The target is a zinc ribbon domain-containing protein from Methylotuvimicrobium.

Target sequence: MKRCPCCNARLNDAPLCPRCGADLSRVLSCEQRAKQWLALSLQTLEAGHATIAAHAVKRSLSYRQTLEARIFREFLIRHQYGALYDSLARQDWPSARQTISNLHVLQGDNEALRRFQEFINHLSARSTNHSEPYSRWHLL

Starting nanobody, numbered sequentially along the chain: EVQLVESGGGLVQAGGSLRLSCVASGITVENSALAWYRQPPGNERDWVATILAGVTDYADSVKGRFTVSRDNAKNTLYLQMNSLEPEDTATYYCWDYINKIWGQGTLVTVSS

In silico complex, binder last:
Amino acid sequence: MKRCPCCNARLNDAPLCPRCGADLSRVLSCEQRAKQWLALSLQTLEAGHATIAAHAVKRSLSYRQTLEARIFREFLIRHQYGALYDSLARQDWPSARQTISNLHVLQGDNEALRRFQEFINHLSARSTNHSEPYSRWHLL
Amino acid sequence: EVQLVESGGGLVQAGGSLRLSCVASGITVENSALAWYRQPPGNERDWVATILAGVTDYADSVKGRFTVSRDNAKNTLYLQMNSLEPEDTATYYCWDYINKIWGQGTLVTVSS
């Protein structure tokens, strides 16, 4: 087998794909792998592990751009923006930073995420004094 | 063939440390979704920690005491266990979520 059926990497007789880690001694399609990773993404989100879920759906899409995984990625992006606003309202800067990191995994870098990061950096430096009162204008 | 082989278990006193290893073959740990589970004597297997793409998550009972890491050159997953308590006594297993493969397990006994 000259090329990995999942990621089209050159194999040169390797039993494992050097790029994607597929075990070529067993017959699995890229579609089957994509379904497995999507299932893991769904399970981990349900268990409250949104960071793992973000990485798992990205891995699913790297095997195959299935309609189901694309729909779930968009759902997870919306879910994570909701979580971001909740964490900002609570002034939970570690959770807000983690949620921004998850959004970077899902959609890549963009200006909105950079602005959120700068906003959190500014506010977290000030909120090391925990007596500072909460204010809605701190949420952008 | 996918195989996971755990090692590093043993007897340790409370407050001590151990590092467990899970050597993988048939997969690359760098590109895999792997976990540590443990089974206390007479009990069900409990989730301990998960690693995917360098991102880790831990059960509340082990946060701050246990650390997962990997050595991609040795294709090995590690579990560093610090501040061990008798309640940590269990057989520890490595798990591959995608291929649904368990290792054979390694016994950790924490004495008081």

Every structure and outcome here is a computed prediction, and none is a measurement.

## Trial 1: Leu52→Ser

What would you expect Leu52→Ser, in the binder's CDR2 loop, to do to binding strength?

Result: It is predicted to weaken binding greatly, so the starting design remains the reference. Leu52 nestles against target Trp37, Ile52, His55 and Ala56. Serine, probably too small and polar for this largely hydrophobic patch, yields no reliable binding pose.

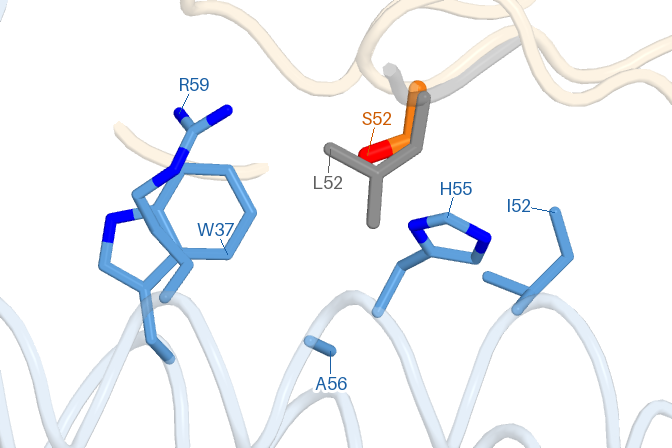
Leu52→Ser overlaid on the reference pose near target Trp37, Ile52 and His55, with the old side chain gray, the new one orange and target residues blue. These views use one predicted model apiece and draw its polar contacts as dashes; the text goes by what most predictions agree on, which may be fewer bonds.

## Trial 2: Leu52→Asp and Val55→Tyr

How might Leu52→Asp and Val55→Tyr, both in CDR2, affect complex formation?

Result: Complex formation is predicted to be strongly disfavoured. Binder Val55 normally rests on target Thr51, Ile52 and His55, but this variant cannot be placed confidently. A buried charge at 52, a bulky ring at 55, or both could be responsible.

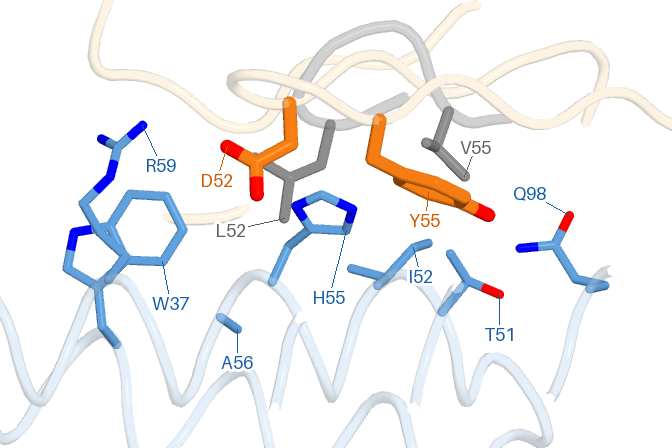
Leu52→Asp and Val55→Tyr near target Trp37, Thr51, Ile52 and His55.

## Trial 3: Ile98→Glu

Is Ile98→Glu, in CDR3, likely to make the binder stickier?

Result: No, it is predicted to be far less sticky. Ile98 lies against target Arg33, Gln36 and Trp37. Although glutamate could in principle pair with the arginine, no dependable pose emerges, suggesting that nonpolar packing matters more here.

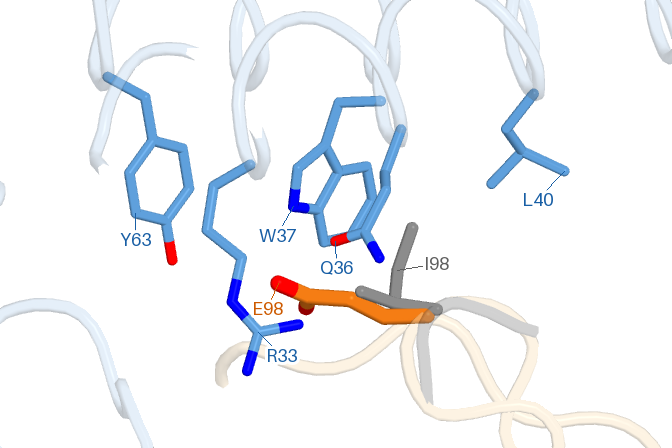
Ile98→Glu overlaid on the reference pose beside target Arg33, Gln36 and Trp37.

## Trial 4: Leu52→Arg and Val55→Tyr

Are Leu52→Arg and Val55→Tyr together favourable for binding?

Result: No, they are predicted to be highly unfavourable. Both original side chains touch target Ile52 and His55, and their replacements leave the binder's placement uncertain. Charge and crowding are plausible causes, but the two changes cannot be separated.

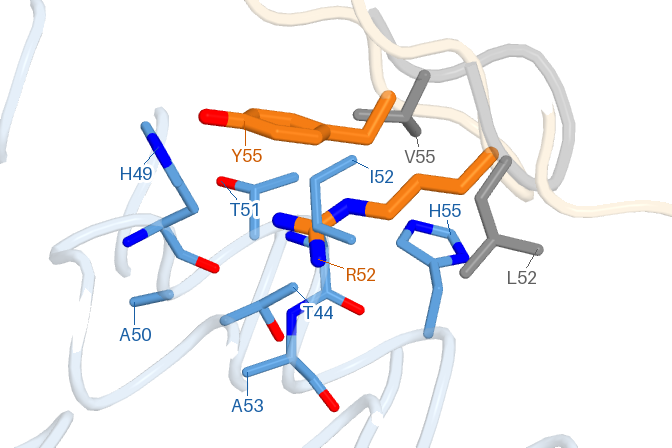
Leu52→Arg and Val55→Tyr overlaid on the reference pose near target His49, Thr51, Ile52 and His55.

## Trial 5: Val55→Leu

What should Val55→Leu alone do to binding strength?

Result: Predicted binding is much weaker, with no convincing pose. Leucine is still hydrophobic, so the surface formed by target Thr51, Ile52 and His55 may require valine's compact shape.

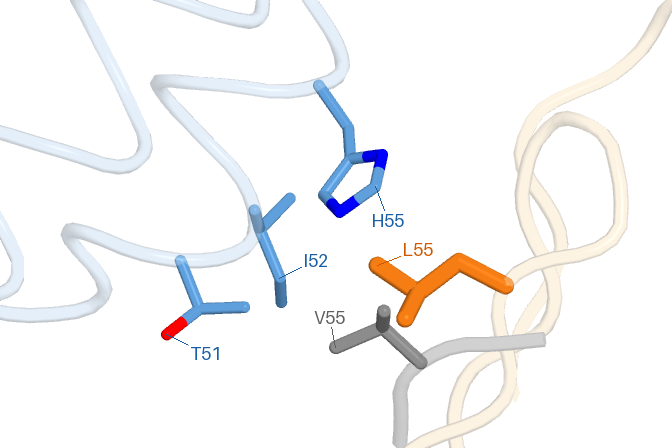
Val55→Leu beside target Thr51, Ile52 and His55.

## Trial 6: Ala53→Asp

What do you predict for complex formation after Ala53→Asp in CDR2?

Result: It is predicted to be strongly favoured, and this variant becomes the reference. Alanine simply touches target His55. Aspartate keeps that contact, adds a hydrogen bond to it and forms a salt bridge with target Arg59. A carboxylate appears well matched to this basic edge of the patch.

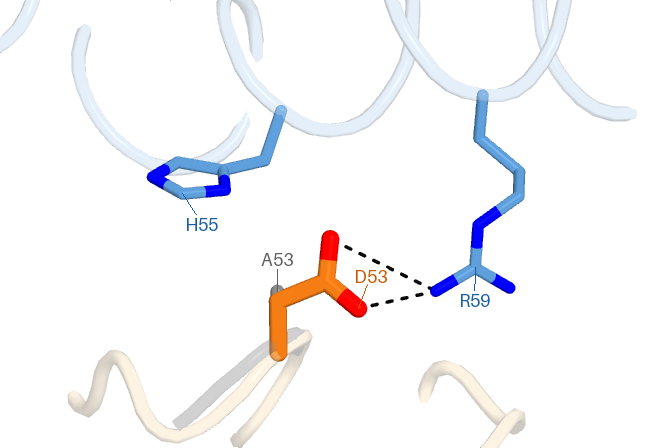
Ala53→Asp with target His55 and Arg59.

## Trial 7: Ile98→Thr

Is Ile98→Thr likely to make the binder stickier?

Result: No, it is expected to be much less sticky. In the reference, Ile98 meets target Gln36, Trp37 and Leu40. Threonine is similarly branched but smaller and more polar, and it gives no trustworthy pose, so branching alone seems insufficient.

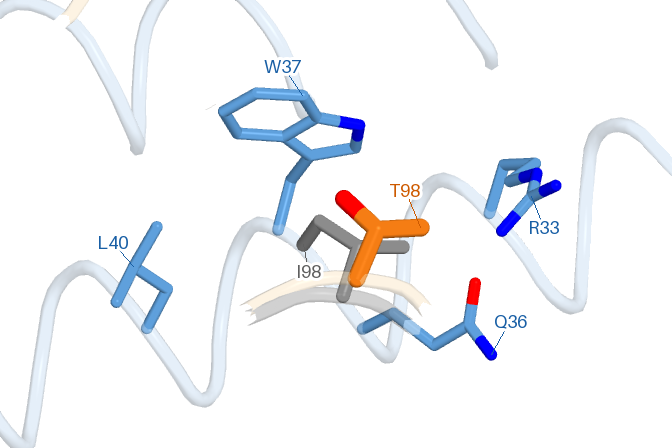
Ile98→Thr overlaid on the reference pose near target Gln36, Trp37 and Leu40.

## Trial 8: Ile98→Asn

Could you say whether Ile98→Asn is a favourable change?

Result: It is computed to be very unfavourable. Where isoleucine packs against the target helix, asparagine only grazes Trp37. Binder Asp53 also loses its hydrogen bond and packing with target His55, suggesting that a poor fit in CDR3 can unsettle CDR2.

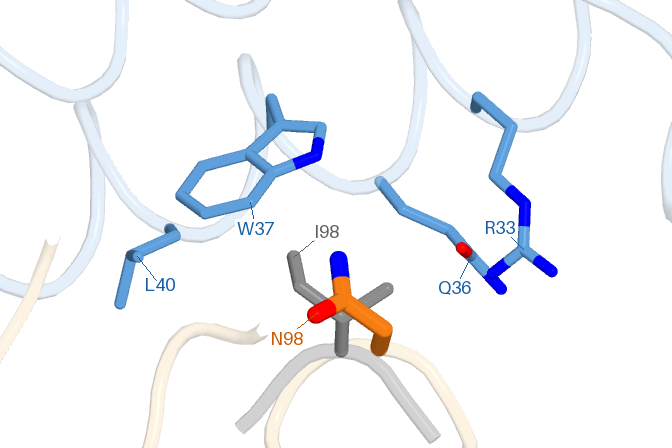
Ile98→Asn with target Arg33, Gln36, Trp37 and Leu40.

## Trial 9: Asn99→Gly

What would you expect Asn99→Gly, in CDR3, to do to binding?

Result: It is predicted to weaken it. Asn99 brushes target Arg33 in the reference, whereas glycine makes no lasting contact. Losing that light touch may matter, as may glycine's extra backbone flexibility.

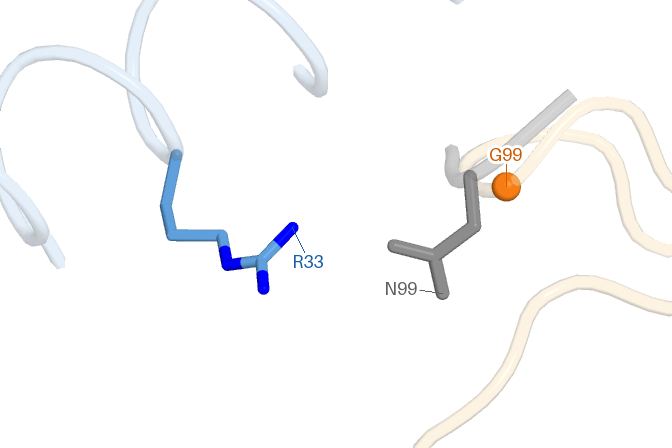
Asn99→Gly near target Arg33.

## Trial 10: Tyr97→Asp

How might Tyr97→Asp, in CDR3, affect complex formation?

Result: It is predicted to have little effect, and the reference keeps tyrosine. Both side chains lean on target Leu40, so the aromatic ring appears dispensable.

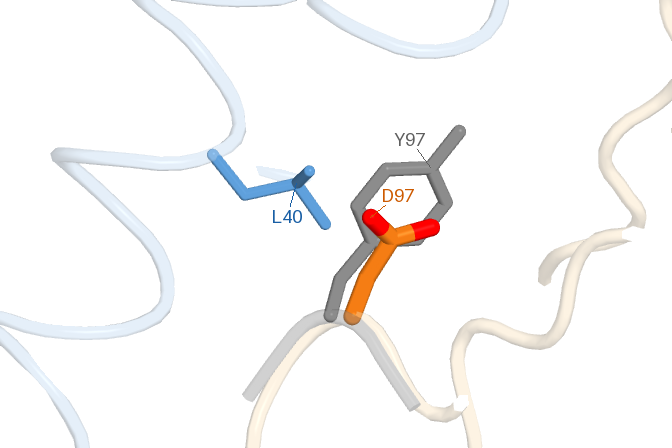
Tyr97→Asp beside target Leu40.

## Trial 11: Asp57→Glu

Is Asp57→Glu, in CDR2, likely to make the binder stickier?

Result: Yes, it is predicted to be stickier, and Glu57 joins Asp53 in the reference. Asp57 touches and hydrogen-bonds to target His49. Glutamate gives up the bond but keeps the contact and also reaches target Ile52. Its extra methylene probably improves packing without altering the charge.

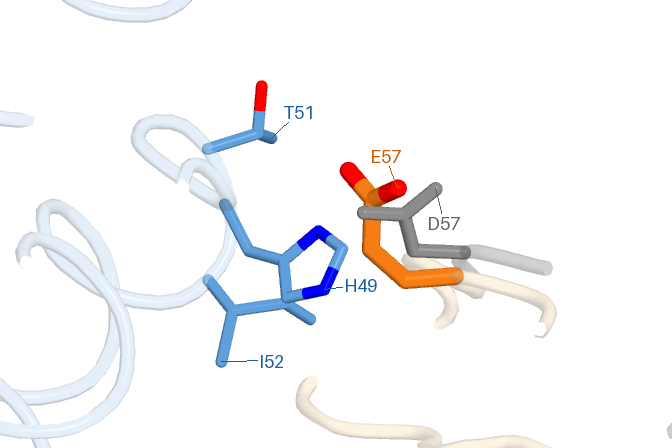
Asp57→Glu with target His49, Thr51 and Ile52.

## Trial 12: Gly54→Ser

Is Gly54→Ser, in CDR2, a favourable change for binding?

Result: It is predicted to be roughly neutral, and glycine stays. Neither residue holds a steady contact with the target, which may explain the tolerance.

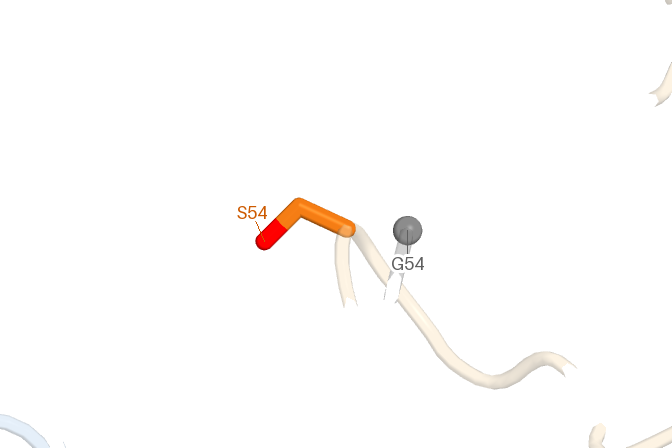
Gly54→Ser, with no target residue close enough to draw.

## Trial 13: Leu52→Tyr

What should Leu52→Tyr do to binding strength?

Result: Modelled binding weakens sharply. Leucine's fit against target Trp37, Ile52, His55 and Ala56 gives way to an uncertain pose. Tyrosine offers nonpolar surface, but its rigid, hydroxyl-tipped ring may not suit the space.

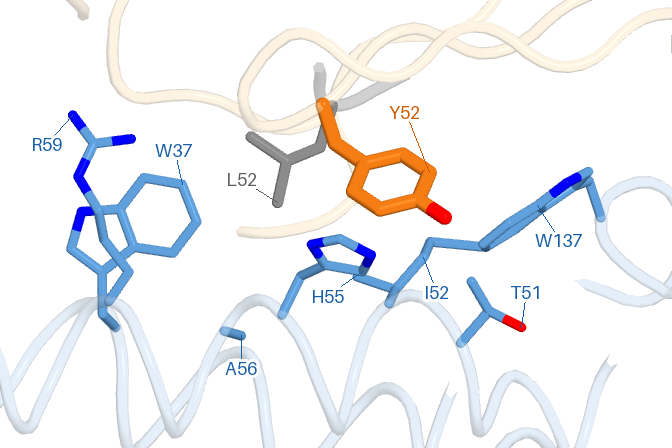
Leu52→Tyr near target Trp37, Ile52, His55 and Ala56.

## Trial 14: Leu52→Glu

What do you predict for complex formation after Leu52→Glu?

Result: It is predicted to be heavily disfavoured. Glutamate still meets target Trp37 and His55 but loses Ile52 and Ala56, and binder Val55 also parts from target Ile52. The carboxylate probably resists burial in this patch.

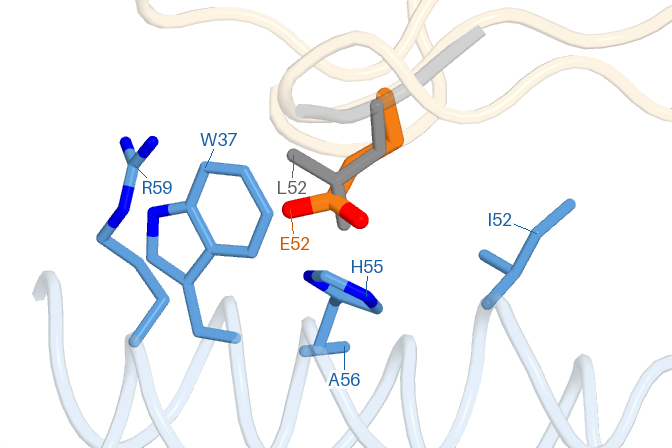
Leu52→Glu with target Trp37, Ile52, His55 and Ala56.

## Trial 15: Leu52→Gln

Is Leu52→Gln likely to make the binder stickier?

Result: No, it is predicted to be far less sticky, with no credible pose to replace leucine's packing. Glutamine is uncharged, so charge alone seems unable to explain this position's sensitivity. Polarity and shape probably count too.

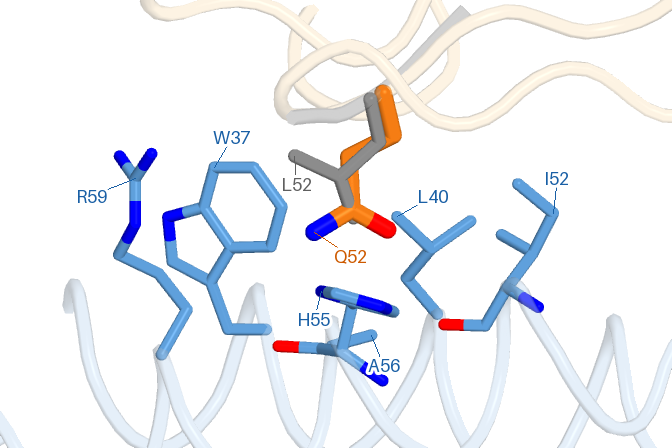
Leu52→Gln near target Trp37, Ile52, His55 and Ala56.

## Trial 16: Asn31→Asp and Tyr97→Leu

Are Asn31→Asp in CDR1 and Tyr97→Leu in CDR3 favourable together?

Result: Yes, they are predicted to be favourable, and both enter the reference. The contacts do not explain the gain: position 31 keeps its backbone hydrogen bond to target Arg59, and position 97 still rests on target Leu40. Aspartate may attract the arginine, or leucine may fit its nonpolar neighbour better, but neither change is tested alone.

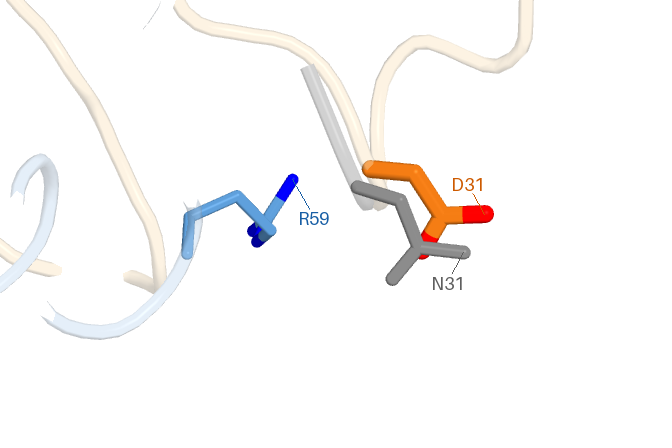
Asn31→Asp beside target Arg59.

## Trial 17: Leu52→Glu and Ala53's successor, Asp53→His

What would you expect Leu52→Glu with Asp53→His to do to binding?

Result: The pair is predicted to weaken it greatly. Glu52 again loses target Ile52 and Ala56. His53 only skims target Arg59, giving up the salt bridge and the contacts with target His55. Leu52→Glu is already damaging alone, so histidine's share is unclear.

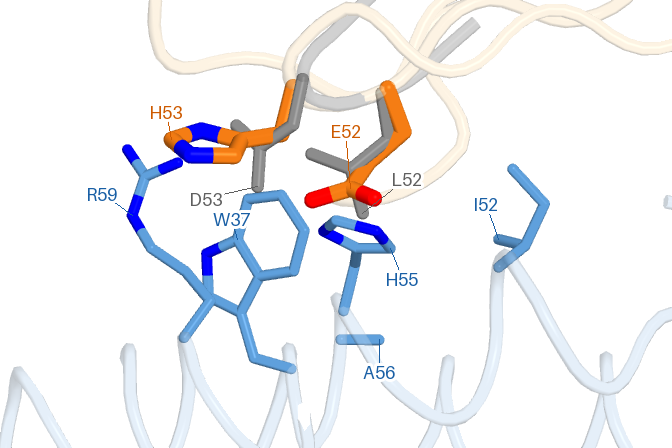
Leu52→Glu and Asp53→His near target Trp37, His55 and Arg59.

## Trial 18: Gly54→Ser

How might Gly54→Ser affect complex formation now that the reference carries Asp31 and Leu97?

Result: Complex formation is predicted to be essentially unaffected, and glycine stays. Serine lightly touches target His55, where glycine has no steady contact, and binder Glu57 gains a hydrogen bond to target His49. These additions bring no clear benefit.

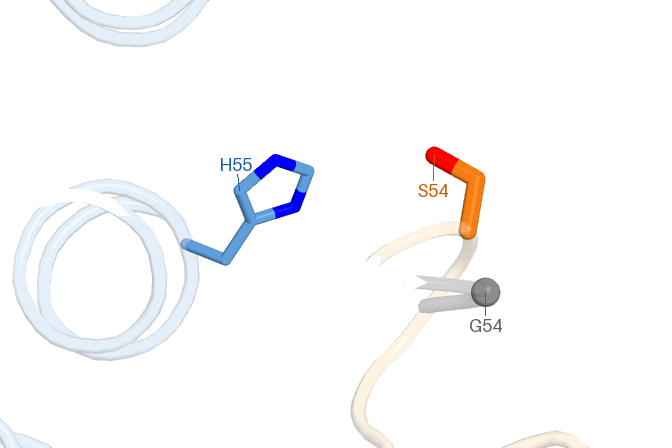
Gly54→Ser near target His55.

## What the target wants

The best design comes from trial 16. It carries Asn31→Asp, Ala53→Asp, Asp57→Glu and Tyr97→Leu, has a confidently modelled interface and is predicted to bind far better than the starting nanobody.

Final sequence: EVQLVESGGGLVQAGGSLRLSCVASGITVEDSALAWYRQPPGNERDWVATILDGVTEYADSVKGRFTVSRDNAKNTLYLQMNSLEPEDTATYYCWDLINKIWGQGTLVTVSS

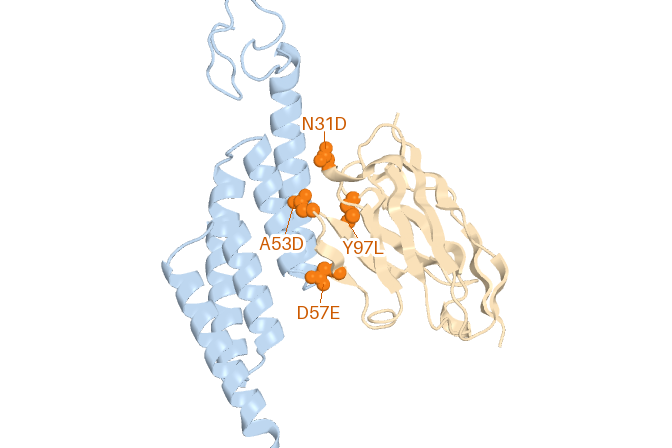
The final complex, with the target pale blue, the binder pale orange and the changed side chains as orange spheres.

The predictions favour closely fitting aliphatic side chains against the target's helices. Binder Leu52 covers target Trp37, Ile52, His55 and Ala56, with compact binder Val55 alongside, while binder Ile98 covers target Gln36, Trp37 and Leu40.

Around this core, they favour acidic residues. Binder Asp53, engaging target His55 and Arg59, gives the largest predicted gain, and the longer Glu57 spans target His49 and Ile52. Binder Asp31 and Leu97 are supported only as a pair. Asparagine is preferred to glycine at binder position 99, near target Arg33, whereas positions 54 and 97 tolerate the changes tried.

The predictions argue against polar or charged residues at binder positions 52 and 98, tyrosine at 52, and extra bulk at 55, even when it is hydrophobic.